Fitting a helical minibinder to an AP2/ERF domain-containing protein

A phenylalanine stands out from a helix near the C-terminal end of the target, an AP2/ERF domain-containing protein from Enterobacterales. Around its ring lies a largely helical surface that mixes nonpolar side chains with lysines and glutamates.

The target sequence is: MTKDRSKRIPLPPQKLLLETFRYDADTGLVWWRQPKGSRKLDKSCGTVGGSGYLMVRVDGRLYTLHRIIWKMITGNEPMHLDHINGCRIDNRITNIREVTRSQNNQSIGLTRANKSGYVGVRYSTKDRSWTSYIKSGSKRIHIGNFKEKKLAVESYNKKAIELHGEFAMRKVQHNIFMLAKEFGSENDGN

The starting binder, with 66 residues and three helices, is: DDDEGYMAELKAMSPKEQKRVSQIAVRIQIKLLSDFLKVTTDEDKIRDGGFILRASKHYKELLDAQ

All the structures and binding effects described here are computed, and nothing has been measured.

That phenylalanine is the target's Phe177, and the binder meets it with Tyr6, Met13 and Val21. The binder's second helix runs across target Ala180, Ile176 and Ile161, while its third passes Glu166 and reaches toward the target's N-terminal half. Each step makes one or more swaps in the reference, meaning the best design so far, and is judged against it.

The first step, Y6W, is predicted to be beneficial. In the binder's first helix, Tyr6 lies against target Phe177, and tryptophan keeps that contact while also reaching His174. The broader indole probably covers this pair of rings more fully. The design with Trp6 becomes the reference.

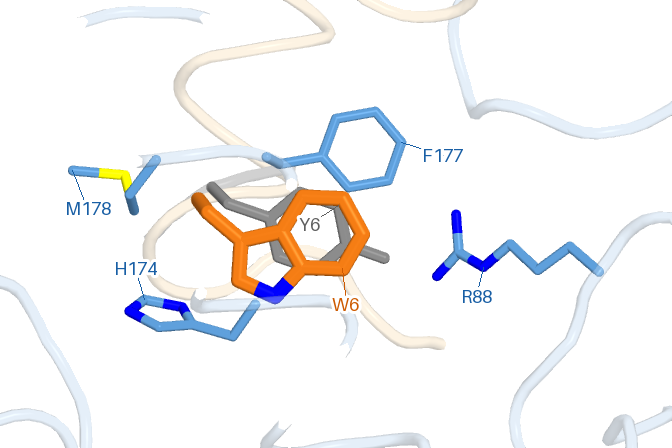
Y6W, with the old side chain in gray, the new one in orange, and target Arg88, His174, Phe177 and Met178 in blue. Only one of the repeated predictions is pictured each time, with dashes for its possible hydrogen bonds; the text goes by what most predictions agree on, which may be fewer bonds.

A25L, in the second helix, is expected to hurt badly. The binder's Ala25 only grazes target Ile176 and Ala180, and with leucine there is no reliable placement of the binder. Such light contact may reflect a tight gap with little room beyond a methyl group. Alanine stays.

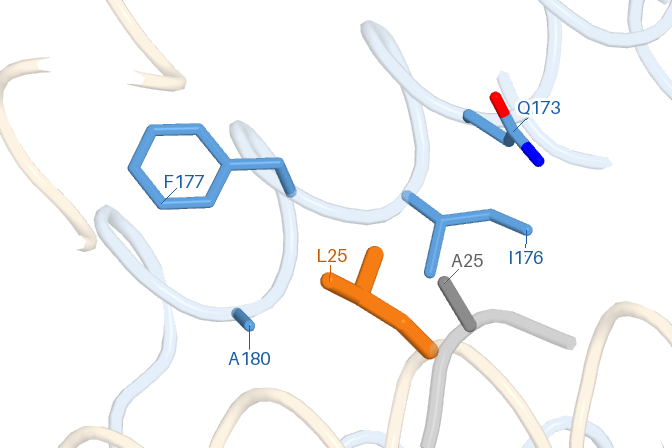
A25L beside target Gln173, Ile176, Phe177 and Ala180.

Y59F gives a much poorer predicted binder. Tyr59, in the binder's third helix, rests on target Val48 and Ile89, whereas the phenylalanine only brushes Gln173 and Ile176 in a shifted complex. Binder Gln29 also loses its hydrogen bond to target Gln173. Only a hydroxyl has been removed, and the contacts do not explain why it matters so much.

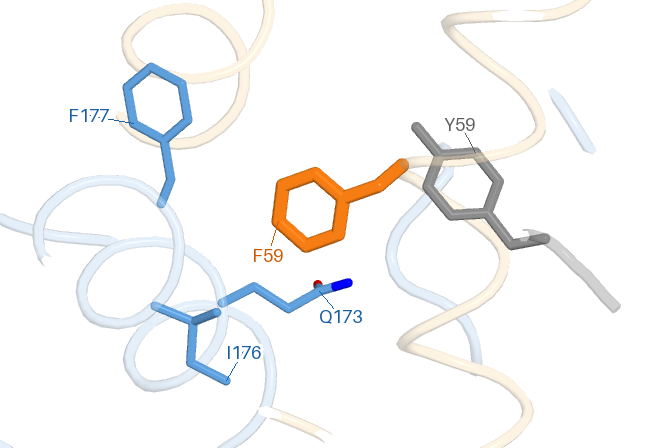
Y59F near target Gln173, Ile176 and Phe177, with the old binder overlaid on the new pose.

D48N is predicted to be strongly deleterious. Asp48 in the binder's third helix sits against target Glu166, so removing its negative charge might seem a relief. Yet the binder moves, the asparagine hardly reaches target Gly165, and binder Lys45 gives up its hydrogen bond to the backbone of target Glu162. Neutralizing the position is apparently not enough to make a useful contact.

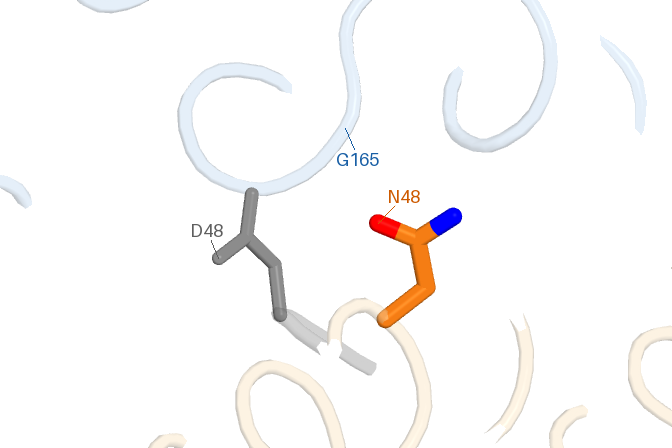
D48N next to target Gly165, with the old binder superposed on the new pose.

Back in the first helix, W6F is expected to hurt. The smaller ring leaves target His174 and Phe177 and settles against Arg88. This suggests that aromatic character alone does not hold the position, and that the indole's size or shape matters. The reference keeps Trp6.

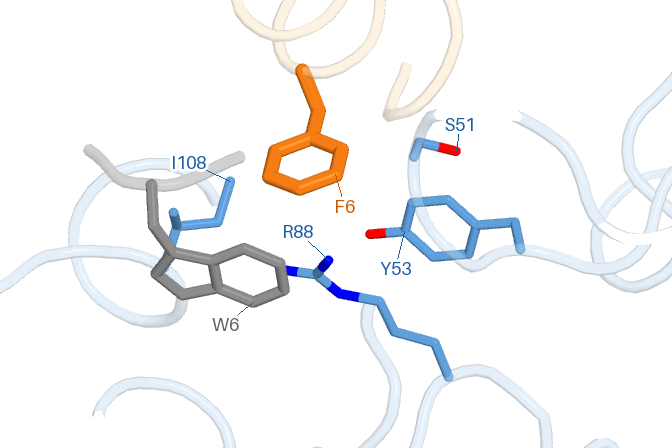
W6F among target Ser51, Tyr53, Arg88 and Ile108, with the old binder placed on the new pose.

With A25R, the design is a far poorer predicted binder. The alanine's faint contact with target Ile176 and Ala180 gives way to a complex that cannot be modelled with confidence. A charged side chain fares like the nonpolar leucine, which points to bulk as the shared problem.

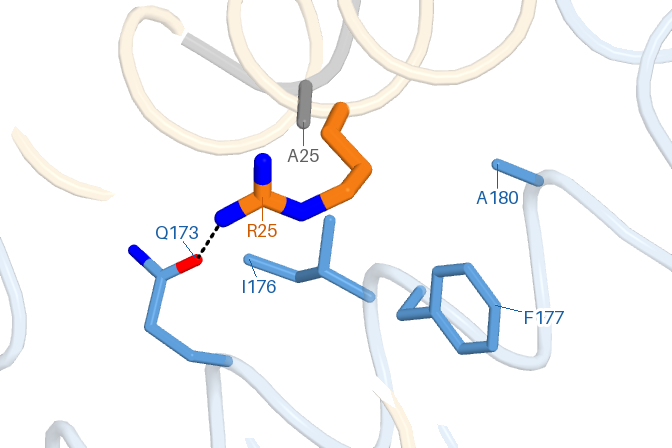
A25R facing target Gln173, Ile176, Phe177 and Ala180.

L32R is expected to hurt severely. Leu32, in the binder's second helix, nestles against target Asn157, Lys158 and Ile161, and the arginine variant finds no convincing way to dock. The likely cost is a lost hydrophobic fit, together with a positive charge brought near Lys158.

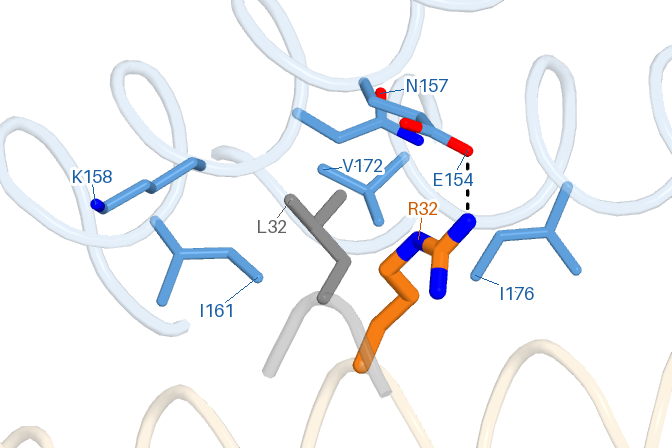
L32R with nearby target residues, including Asn157, Lys158 and Ile161.

A55L, in the third helix, is predicted to be highly deleterious. The alanine touches target Asp90, while the leucine meets Met169 with the binder repositioned. New contacts form, but binder Gln29 loses its hydrogen bond to target Gln173, and binder Phe36 comes off target Glu162. The larger side chain seems to be accommodated at the second helix's expense.

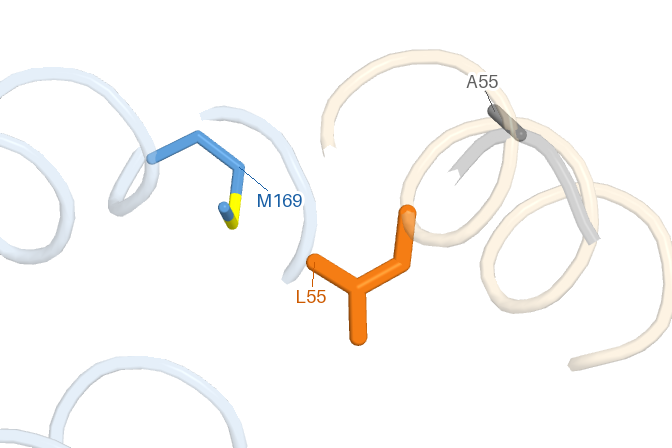
A55L and target Met169, with the old binder overlaid on the new pose.

The next step combines E4G, I24V and D48R, and yields a better predicted binder. In the binder's N-terminal loop, glycine gives up most of Glu4's contact with target Ile108. In the second helix, valine sits on target Ala180 and Gly184 just as isoleucine does. Binder Arg48 replaces the like-charge pairing with a salt bridge to target Glu166. That bridge is chemically attractive, but no swap is tested alone, so none can take the credit. All three pass into the reference.

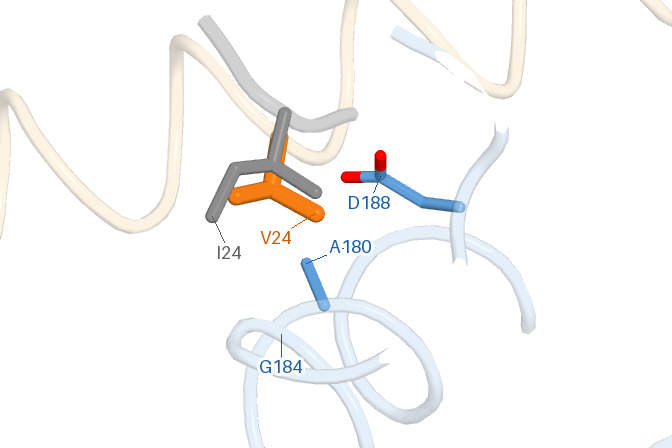
I24V, one of the combined swaps, beside target Ala180, Gly184 and Asp188.

V24W is expected to hurt a great deal. Tryptophan keeps the valine's contacts with target Ala180 and Gly184, adds Leu179 and Phe183, and hydrogen-bonds to Asp188. These richer contacts do not account for the outcome, though a bulky ring may sit awkwardly where valine and isoleucine both fit. Valine is retained.

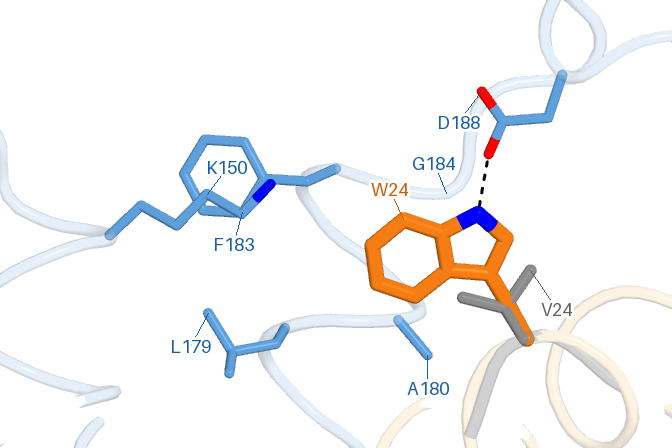
V24W near target Leu179, Ala180, Phe183, Gly184 and Asp188, with the old binder superposed on the new pose.

R47K is predicted to be neutral. Neither side chain makes a lasting contact with the target from this third-helix position, and the charge is conserved, so little seems to change at the interface. The reference keeps its arginine.

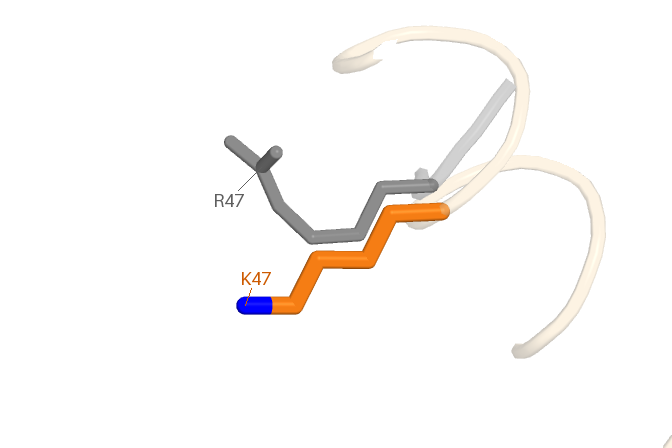
R47K, with no target residue close enough to be drawn.

Together, E9L, L33I and F36K make a much poorer predicted binder. In the first helix, leucine still touches target Phe177 but cannot form Glu9's salt bridge to target Lys181. In the second, Ile33 skims target Ile161 and no longer Met169, while binder Lys36 keeps the phenylalanine's contact with target Ile161 but loses Glu162. The missing bridge and the missing ring are both plausible causes, and this step cannot separate the swaps.

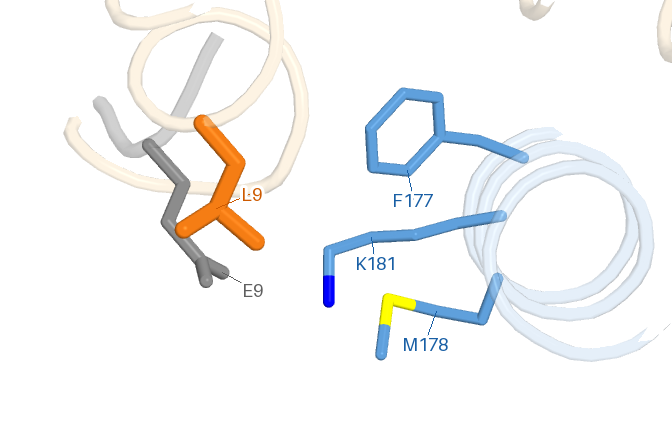
E9L, one of the combined swaps, with target Phe177, Met178 and Lys181.

S56M is predicted to be strongly deleterious. Ser56, in the binder's third helix, makes only glancing contact with target Ile89, and methionine leaves the binder's placement uncertain. Crowding by the longer side chain is possible, but there is no dependable structure to confirm it.

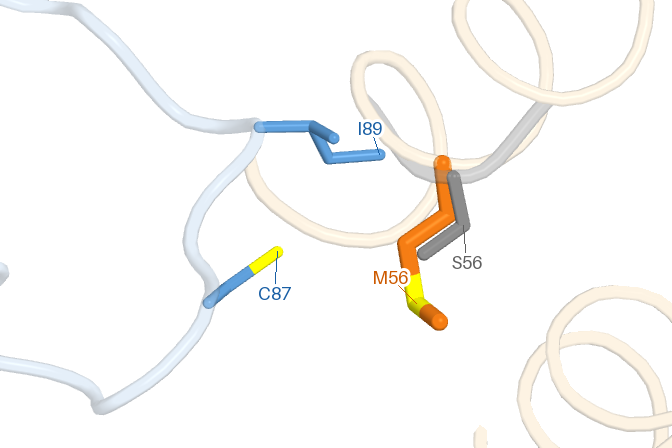
S56M near target Cys87 and Ile89, with the variant overlaid on the earlier design's pose.

Q18Y, R27T and I28T, all in the second helix, are jointly expected to hurt considerably. Where binder Gln18 just reaches target Gly50, tyrosine lies against Val48, Gly49 and Phe177 and hydrogen-bonds to the backbone of Gly49 and Gly52. Binder Thr27 loses the arginine's marginal contact with target Asn190, and binder Thr28 stays on target Ile176, though with less nonpolar surface than isoleucine. The binder shifts, parting its Glu9 from target Phe177 and its Val24 from target Gly184. That rearrangement may outweigh the new bonds, but no single swap can be blamed.

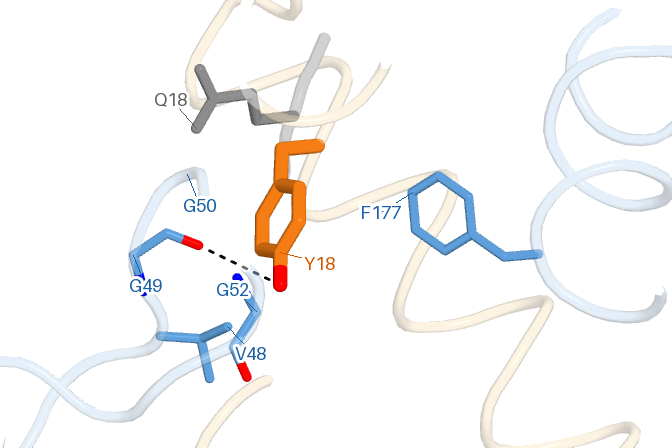
Q18Y, one of the combined swaps, among target Val48, Gly49, Gly50, Gly52 and Phe177.

L33G produces a far poorer predicted binder. Binder Leu33 only skims target Ile161 and Met169, yet with glycine that contact disappears and the binder docks differently. Glycine is a poor helix former, so the leucine may matter mainly by supporting the second helix.

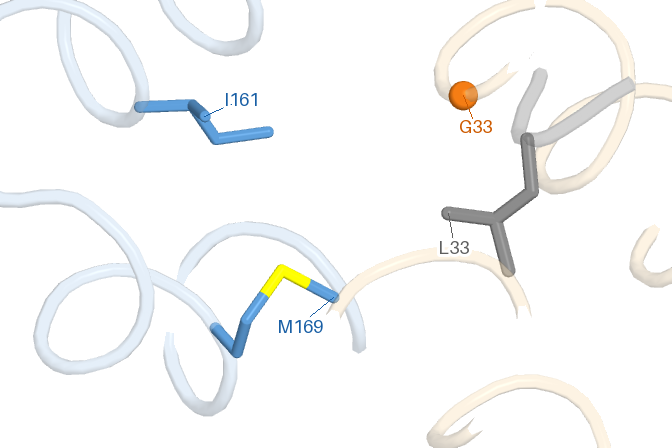
L33G opposite target Ile161 and Met169.

G49L is expected to help. Gly49, in the binder's third helix, has no persistent contact, whereas leucine lies over target Gly165 and Glu166. Having no side chain, Gly165 plausibly leaves room for it, and leucine may also steady the binder's helix. The binder shifts and its Trp6 loses touch with target Gln173, but the variant becomes the reference.

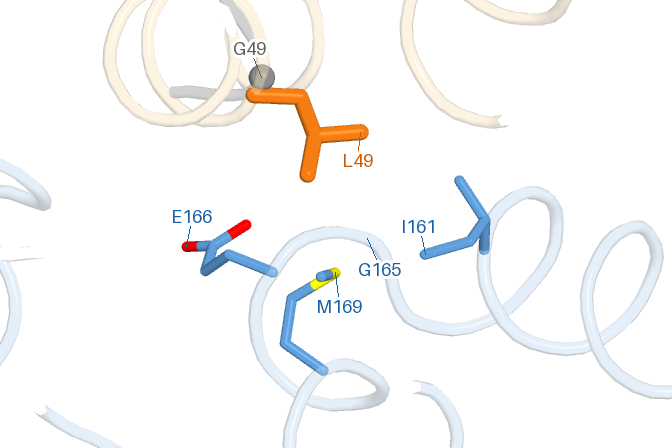
G49L with target Ile161, Gly165, Glu166 and Met169, the old binder superposed on the new pose.

W6E is predicted to be deleterious. In the current reference, Trp6 covers target Ile84, His174 and Phe177. Glutamate hydrogen-bonds to His174 and still touches Phe177, but it loses Ile84, and in the shifted complex binder Met13 leaves target Lys181. A polar bond apparently cannot replace the indole's broad packing, so tryptophan stays.

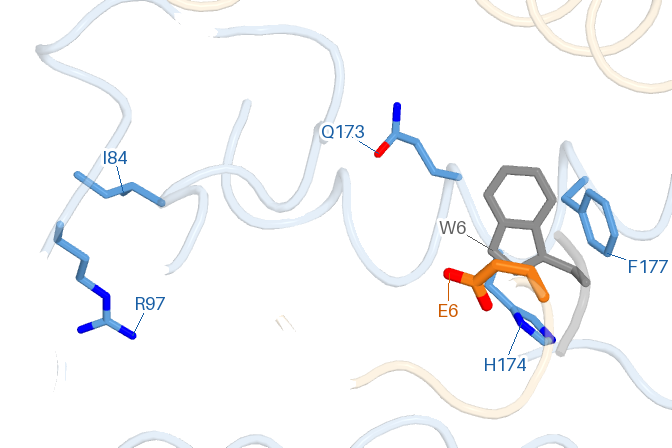
W6E beside target Ile84, Arg97, Gln173, His174 and Phe177.

The best design overall carries E4G, Y6W, I24V, D48R and G49L. It is a far better predicted binder than the start, with a confidently modelled interface.

Its sequence is: DDDGGWMAELKAMSPKEQKRVSQVAVRIQIKLLSDFLKVTTDEDKIRRLGFILRASKHYKELLDAQ

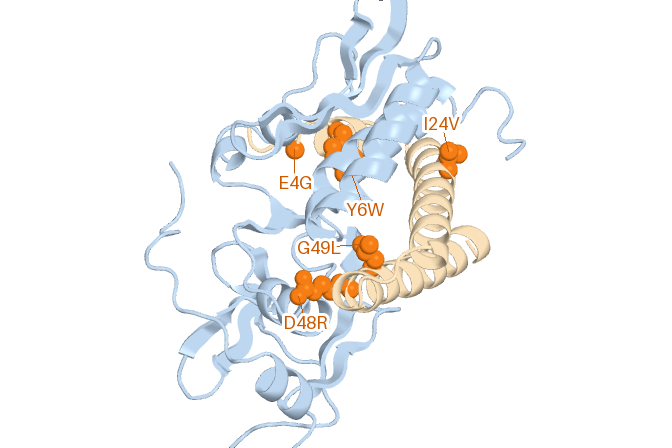
The whole final complex, with the target in pale blue, the binder in pale orange, and side chains that differ from the start as orange spheres.

The predictions favor a binder that surrounds target Phe177 with Trp6, Leu10, Met13 and Val21, with tryptophan preferred at position 6 over tyrosine, phenylalanine or glutamate. The second helix extends this nonpolar face, placing Val24 on target Ala180 and Gly184, Ile28 on target Ile176, and Leu32 and Phe36 on target Ile161. The third adds Leu49 over target Gly165. In the favored design, polar groups have matching partners: binder Glu9 pairs with target Lys181, binder Arg48 with target Glu166, and binder Gln29 with target Gln173.

The predictions argue against tryptophan at binder position 24, larger side chains at 25, 55 and 56, arginine at 32, glycine at 33, asparagine at 48, and removing the hydroxyl of Tyr59. On this surface, a lightly touching residue need not have room to grow, and added contacts do not always make a better predicted binder.